The target was the bacterial heme biosynthesis protein HemY.

Target sequence: MIKLTENAVKEIKRVIVENNLPEDTGIRIGIKGGGCAGFTYVFDFDNKPGEFDEIFESGGVRVFADRKSLLYIDGTEVDFNTTLMDRGFKFNNPKAEAACGCGTSFSPKQPSFG

Starting nanobody, numbered sequentially rather than by an antibody scheme: QVQLVESGGGLVQAGGSLKVSCAASGRTSSLKIIAWFRQAPGKEREFVSGIEIYFGTLYADSVKGRFTISRDNTKNTVSLQMDSLKPEDTAVYYCAAAKAFPAGPSGEDAYDYWGQGTQVTVSS

The two are predicted to dock like this:
């Protein structure tokens, strides 16, 4: 399960309205390999889930994440920082052991072999 | 499928100004962000500035107030106006672009396409 804070929901809804995206648009949360701590978060706006997606709802916003990504990011809370100096989405992942200072990449708590 | 070409680098004295440009070609309609990174000799590549669809412009703290990023939609170019240049700004400046929004735009591993870079040298 991925949860969105009130600030994250407000920002996502603002983008949907201001850019005239379809009303059934939600947010896709994913990861890429790489980054300073091993994985980096990415996101997109989408209204069509794929075959292997899990779908959540948080604050009236649909959240898509594929099942492989969820192995690493399940339980993450997504926030949006509105401060002038550090504006952007923040990811609070209980499965992360380490993160870069910006909070956009992480290492899993239980690393695999190698 | 997307090509990025930087131009406009050169030699300038401290306190001066320089403009670098990034021309994007190919299937550019899928891009969510175009950004500038830089790499000084012996240092890791670092984020400088970016433009995101829907979210606007972003600046590293070290360049806020001195650098201005802009986009020319008619020429499909993104430019970085660099004012009040310091010797510490000396680096190869890279244009980068991504098909998905990076949660952290400063993280280089989220970017799918990279240019070859353009040298900016600020003499004291």
């Amino acid at each position: 399960m991925i949860k969105l804070t009130e600030n994250a929901v407000k920002e996502i809804k603002r983008v949907i309205v201001e850019n005239n995206l379809p009303e059934d648009t939600g947010i896709r949360i994913g990861i890429k390999g790489g980054g300073c701590a091993g994985f980096t978060y990415v996101f997109d706006f989408d209204n069509k889930p794929g075959e292997f997606d899990e779908i959540f709802e948080s604050g009236g916003v649909r959240v898509f994440a594929d099942r492989k990504s969820l192995l690493y990011i399940d339980g993450t809370e997504v926030d949006f920082n509105t401060t002038l100096m550090d504006r952007g989405f923040k990811f609070n992942n209980p499965k992360a052991e380490a993160a870069c200072g910006c909070g956009t990449s992480f290492s899993p708590k239980q690393p695999s072999f190698g | 499928q997307v090509q990025l070409v930087e131009s406009g680098g050169g030699l300038v004295q401290a306190g001066g100004s320089l403009k670098v440009s990034c021309a994007a070609s190919g299937r550019t309609s899928s891009l969510k962000i175009i950004a500038w990174f830089r790499q000084a000799p012996g240092k890791e590549r670092e984020f400088v500035s970016g433009i995101e669809i829907y979210f606007g412009t972003l600046y590293a703290d070290s360049v806020k107030g001195r650098f201005t990023i802009s986009r020319d939609n008619t020429k499909n170019t993104v430019s970085l106006q660099m004012d009040s240049l310091k010797p510490e700004d000396t680096a190869v400046y890279y244009c980068a672009a991504a098909k998905a929004f990076p949660a952290g735009p400063s993280g280089e591993d989220a970017y799918d396409y990279w240019g070859q870079g353009t040298q900016v040298t600020v003499s004291s």

Every structure and binding outcome here was predicted by computation, and none was measured.

## Mutant 1: Y54N/F101R

In the starting design, the first reference, CDR2 Tyr54 lay against target Val15, Asn19, Leu21 and Phe45. CDR3 Phe101 contacted target Phe43, Asp44 and Phe45 and shared a backbone hydrogen bond with Phe43. The mutant was predicted to impair binding severely. It could not be placed reliably, perhaps because polar side chains had replaced rings on a largely hydrophobic surface.

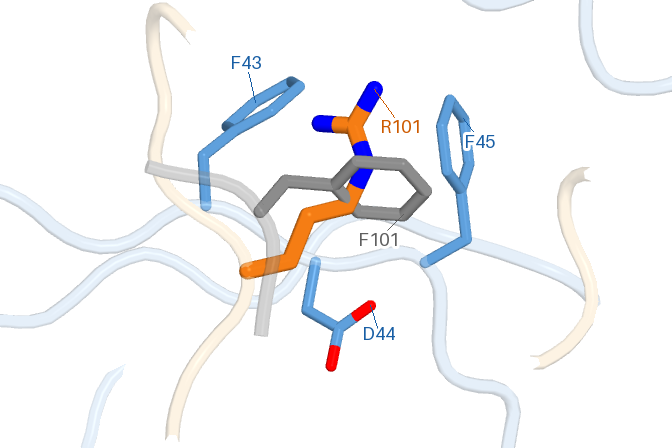
F101R near target Phe43, Asp44 and Phe45, with the old side chain gray, the new one orange and target residues blue. Only one of the repeated predictions is pictured each time, with dashes for its possible hydrogen bonds; only those that persist from model to model count as bonds in the text.

## Mutant 2: Y54V/F55L

Tyr54 was changed along with its neighbor Phe55, which rested on target Glu11, Val15, Phe43, Phe45 and Phe89. A large drop in affinity was expected. No dependable pose emerged, suggesting that smaller aliphatic side chains could not fill the space of the two rings.

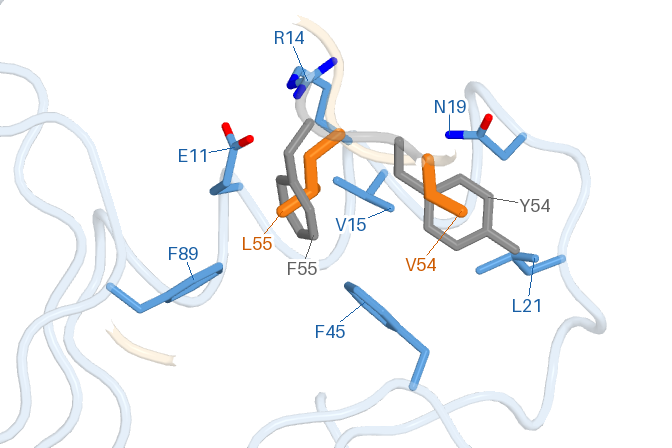
Y54V/F55L with target Val15, Asn19, Leu21, Phe45 and Phe89.

## Mutant 3: D109E/A110R

CDR3 Asp109 met target loop residues Gly34 and Gly35, hydrogen bonding to the Gly35 backbone, while the Ala110 backbone bonded to target Lys32. These substitutions were expected to hurt. The pose became uncertain, possibly because arginine brought positive charge near that lysine.

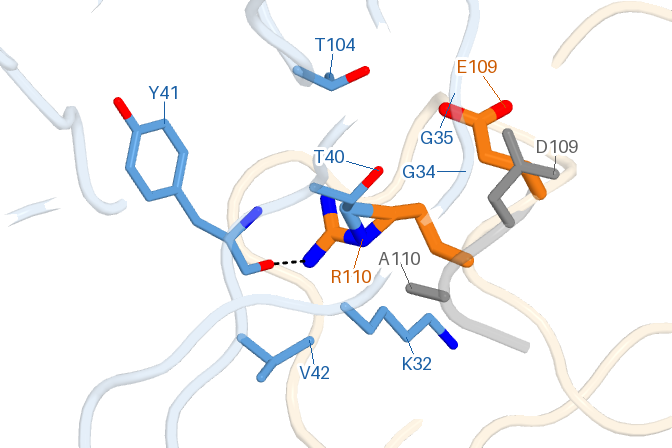
D109E/A110R near target Lys32, Gly34 and Gly35.

## Mutant 4: F55W

Phe55, between the target's helix and strand phenylalanines, was changed alone. Tryptophan was predicted to improve binding and entered the reference. It kept the hydrophobic contacts, reached target Arg87 and hydrogen bonded to Glu11, while binder Ala103 gained contact with target Thr104. Indole probably suited this site by combining a broad ring with an NH donor.

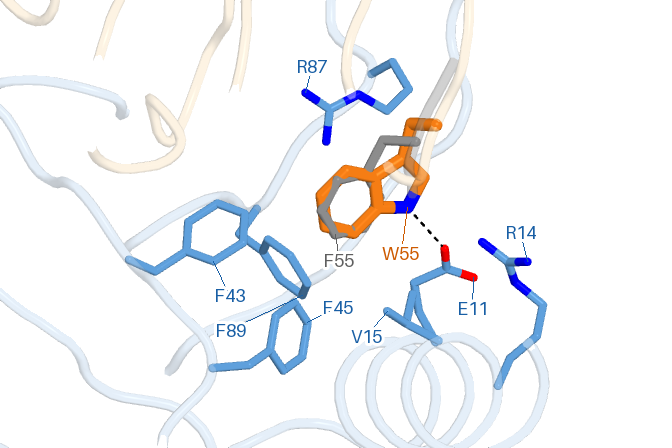
F55W among target Glu11, Val15, Phe43, Phe45, Arg87 and Phe89.

## Mutant 5: L58Y/D112E

CDR2 Leu58 only grazed target Arg87, whereas CDR3 Asp112 formed a salt bridge with target Lys32. Affinity was expected to fall sharply. No pose was convincing. The longer acid may have misaligned the bridge, or tyrosine may have crowded the edge of the site.

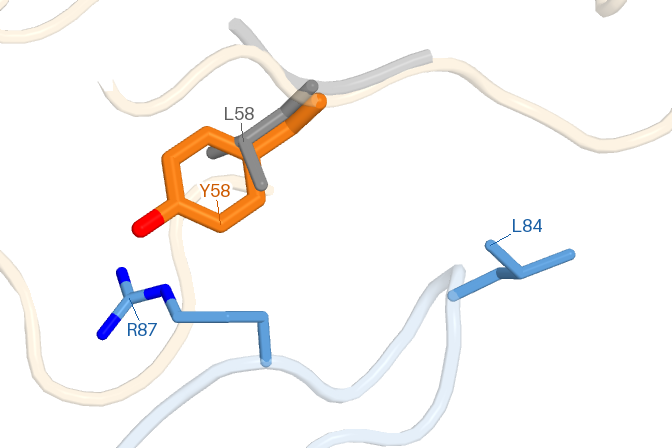
L58Y, laid onto the reference pose, near target Leu84 and Arg87.

## Mutant 6: Y59H/P105M

CDR2 Tyr59 had no persistent target contact, and CDR3 Pro105 leaned on target Arg87. The pair was expected to hurt badly. The complex was unresolved, perhaps because CDR3 needed proline's stiffness, though histidine could also have been responsible.

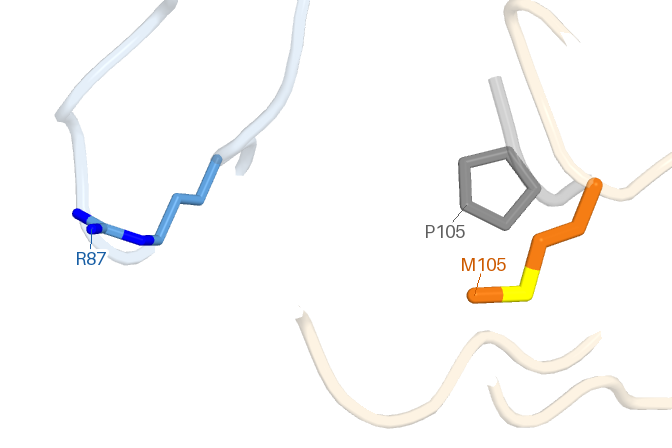
P105M beside target Arg87.

## Mutant 7: T57P/A100V

CDR2 Thr57 did not consistently reach the target, while CDR3 Ala100 touched target Val42. Together the substitutions were expected to enhance affinity, and both were carried forward. Contact partners stayed the same. Valine may have covered Val42 more fully, or proline may have steadied CDR2.

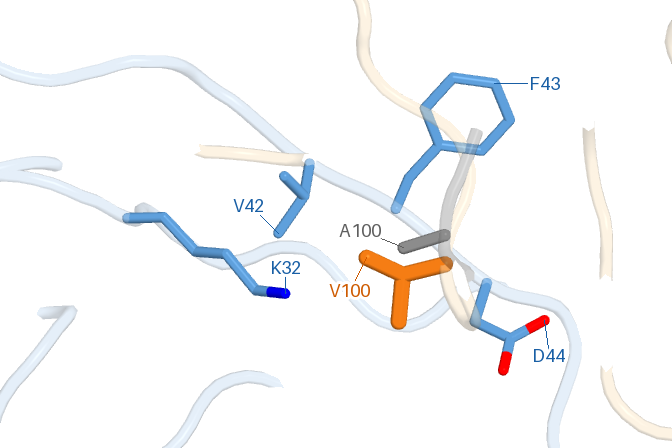
A100V near target Lys32, Val42, Phe43 and Asp44.

## Mutant 8: S106G/G107A

In CDR3, Ser106 lacked a steady partner and Gly107 brushed target Thr40. Binding was predicted to improve, making this mutant the reference. Ala107 now sat against Thr40, while Gly106 made no lasting contact. The methyl group may have filled a gap, or relocating the glycine may have eased the turn.

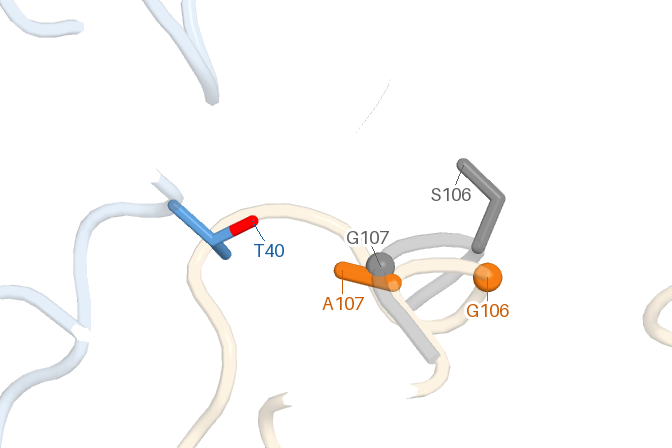
S106G/G107A beside target Thr40.

## Mutant 9: W55F/P102I

Trp55, hydrogen bonded to target Glu11, reverted to phenylalanine. CDR3 Pro102, which skimmed target Tyr41, Val42 and Phe43, became isoleucine. The combination was predicted to impair binding greatly. Phe55 lost the hydrogen bond and the Arg87 contact, and Ile102 remained marginal. Binder Ala110 regained its bond to target Lys32, but Asp109 left target Gly33. The reversion probably undid the earlier gain, and losing proline may have loosened the loop.

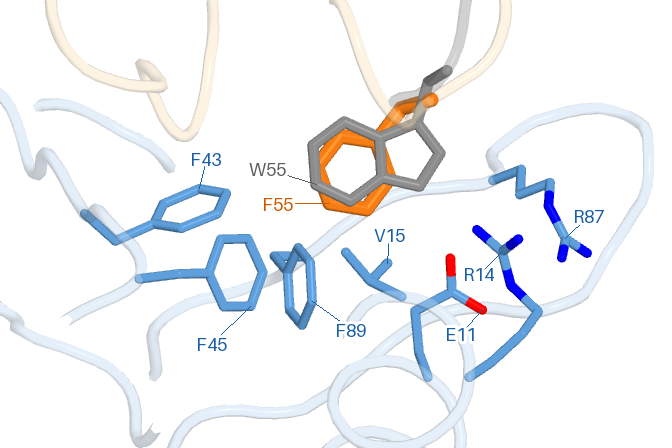
W55F among target Glu11, Val15, Phe43, Phe45, Arg87 and Phe89.

## Mutant 10: L58V/D109E

Leu58 lay at the fringe of target Arg87. Asp109 by now contacted target Gly33 and Gly34, hydrogen bonding to the Gly34 backbone. Little change in affinity was expected, and the reference stayed. Val58 and Trp55 no longer met Arg87, and Glu109 lay on Gly34 and Thr40 without the hydrogen bond. This tolerance pointed toward A110R as the problem in mutant 3, although the background differed.

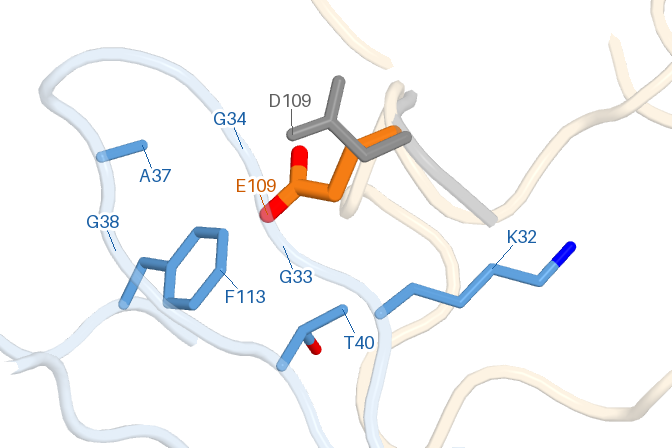
D109E near target Lys32, Gly33, Gly34 and Thr40.

## Mutant 11: L58V/K99R

Leu58, near target Arg87, was changed with CDR3 Lys99, which only just reached target Asp44. Predicted binding held roughly level, so neither substitution was kept. Arg99 remained as peripheral as lysine, and Val58 and Trp55 again lost Arg87, apparently a minor partner.

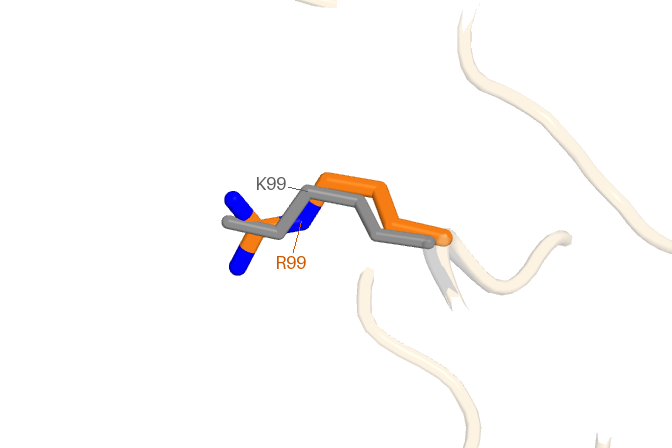
K99R, with no target residue close enough to be drawn.

## Mutant 12: K99R/D109E

This mutant combined substitutions at Lys99, close to target Asp44, and Asp109, on target Gly33 and Gly34. It was expected neither to help nor to hurt and was set aside. Arg99 still grazed Asp44, Glu109 contacted only Thr40, and Trp55 left Arg87. The hydrogen bond to the target's glycine loop seemed dispensable.

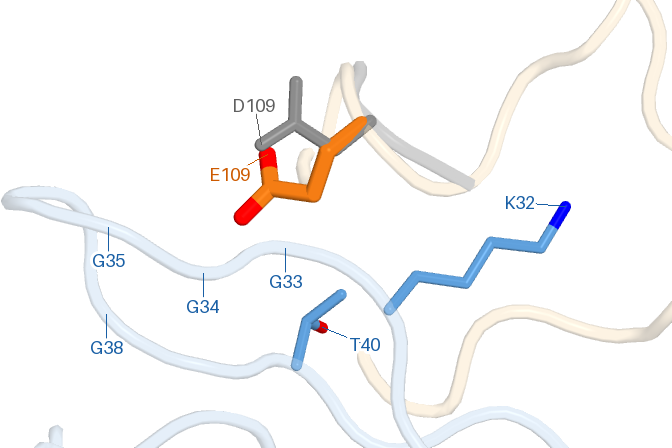
K99R/D109E, showing D109E near target Gly33, Gly34 and Thr40.

## Mutant 13: F101V/A107K

Phe101 lay on target Phe43 and Phe45, backbone bonded to the former, and Ala107 lay on target Thr40. A steep loss of affinity was expected. The binder found no settled position. Valine may have left the target's rings uncovered, or lysine may have been too long beside Thr40.

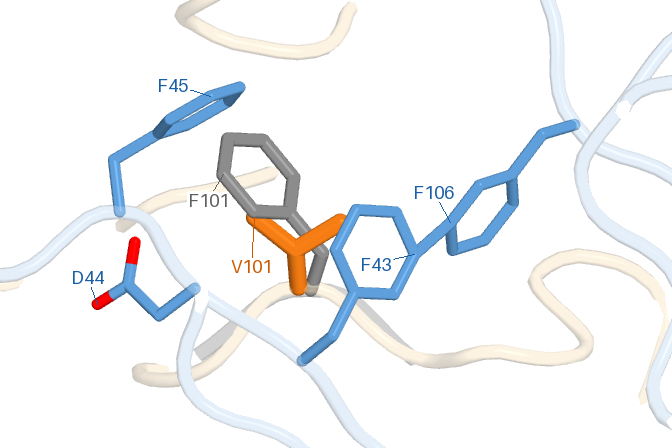
F101V near target Phe43, Asp44 and Phe45.

## Mutant 14: K32R

The binder's own Lys32, in CDR1, formed a salt bridge with target Asp44. Arginine there was predicted to impair binding severely. The pose was unreliable despite the conserved charge, suggesting that the bulkier, flat guanidinium group did not fit.

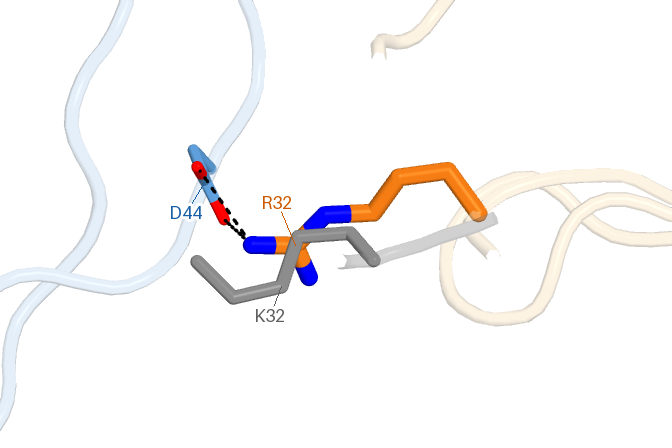
Binder K32R beside target Asp44.

## Mutant 15: W55E/V100Y

Trp55 joined target Glu11 to the hydrophobic patch, and Val100 covered target Val42. Replacing them was expected to hurt considerably. Glu55 formed a salt bridge with target Arg14 but abandoned the patch and sat close to the like-charged Glu11. Tyr100 kept Val42 and, with Phe101, reached target Asp44. Binder Ala107 left Thr40, and Asp109 traded Gly33 for Gly35. The new bridge probably could not offset charge repulsion and lost burial, though tyrosine may also have displaced CDR3.

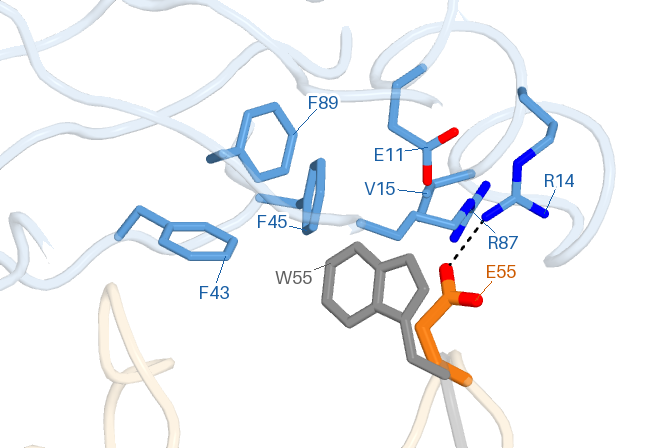
W55E among target Glu11, Arg14, Val15, Phe43, Phe45 and Phe89.

## Mutant 16: K32R/L58I

Binder Lys32, paired with target Asp44, was substituted alongside Leu58, at the edge of target Arg87. Affinity was expected to be much reduced. No trustworthy pose resulted. K32R alone had done the same, so little could be learned about isoleucine.

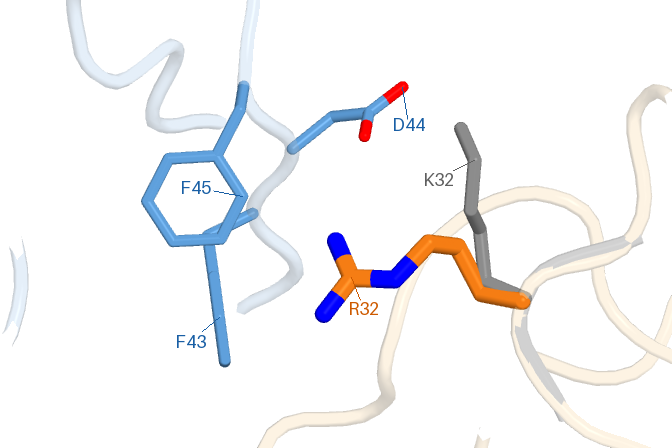
Binder K32R, laid onto the reference pose, near target Phe43, Asp44 and Phe45.

## Mutant 17: Y54R/V100I

Tyr54 rested on target Val15, Asn19, Leu21 and Phe45, and Val100 on target Val42. The prediction was for heavily impaired binding. The interface was undefined, as in every mutant lacking Tyr54. Arginine likely suited this mostly nonpolar spot poorly, although V100I was never tested separately.

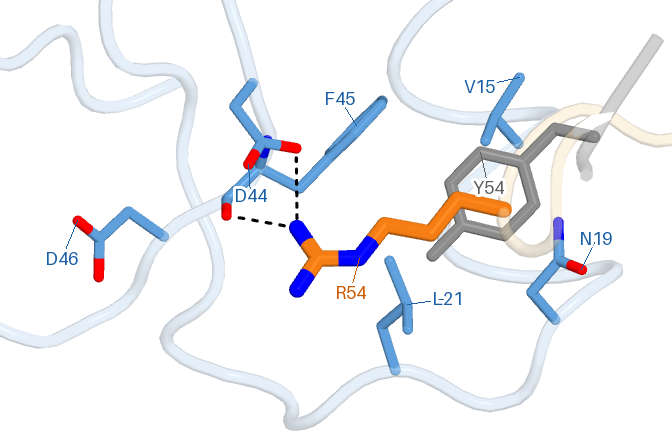
Y54R near target Val15, Asn19, Leu21 and Phe45.

## Mutant 18: K99R

Lys99, in glancing contact with target Asp44, was changed alone. Expected affinity was essentially unaltered, and the reference remained. Arg99 made the same faint contact, and Trp55 lost target Arg87. Position 99 seemed too peripheral for the choice of base to matter.

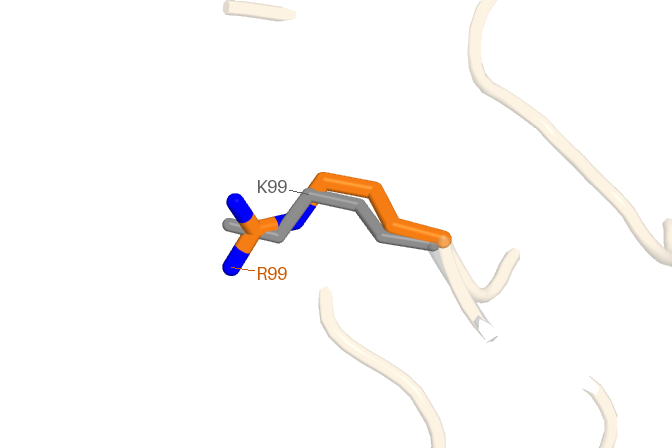
K99R, shown without target residues because none lay close enough.

## Final design

Mutant 8 was the best overall, carrying F55W/T57P/A100V/S106G/G107A. It was predicted to bind far better than the starting design, with a confidently modelled interface.

Final sequence: QVQLVESGGGLVQAGGSLKVSCAASGRTSSLKIIAWFRQAPGKEREFVSGIEIYWGPLYADSVKGRFTISRDNTKNTVSLQMDSLKPEDTAVYYCAAAKVFPAGPGAEDAYDYWGQGTQVTVSS

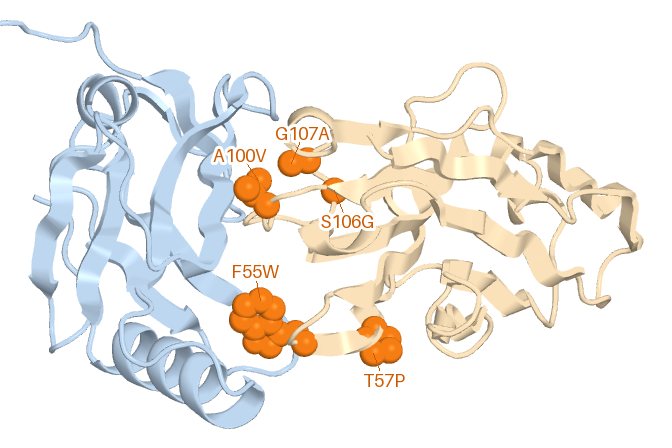
The final complex, with the target pale blue, the binder pale orange and side chains that differ from the start as orange spheres.

## What the predictions favored

The predictions favored aromatic binder residues over the target's Val15, Leu21, Phe43, Phe45 and Phe89: Tyr54, Phe101 and, most clearly, Trp55, which also hydrogen bonded to target Glu11. Mutants with aliphatic or polar replacements fared much worse, although each carried a second substitution.

Along the target strand, binder Phe101 and Ala103 made backbone hydrogen bonds to Phe43 and Tyr41. Compact nonpolar side chains, Val100 and Ala107, suited target Val42 and Thr40, though each arrived with a partner, Pro57 or Gly106. Salt bridges joined binder Lys32 to target Asp44 and binder Asp112 to target Lys32.

Conservative substitutions at binder positions 99 and 109, and valine at 58, changed little. The clearest thing to avoid was arginine at binder position 32. Evidence from paired substitutions also argued against an acid at 55, long basic side chains at 107 or 110, glutamate at 112, and removing Pro102 or Pro105.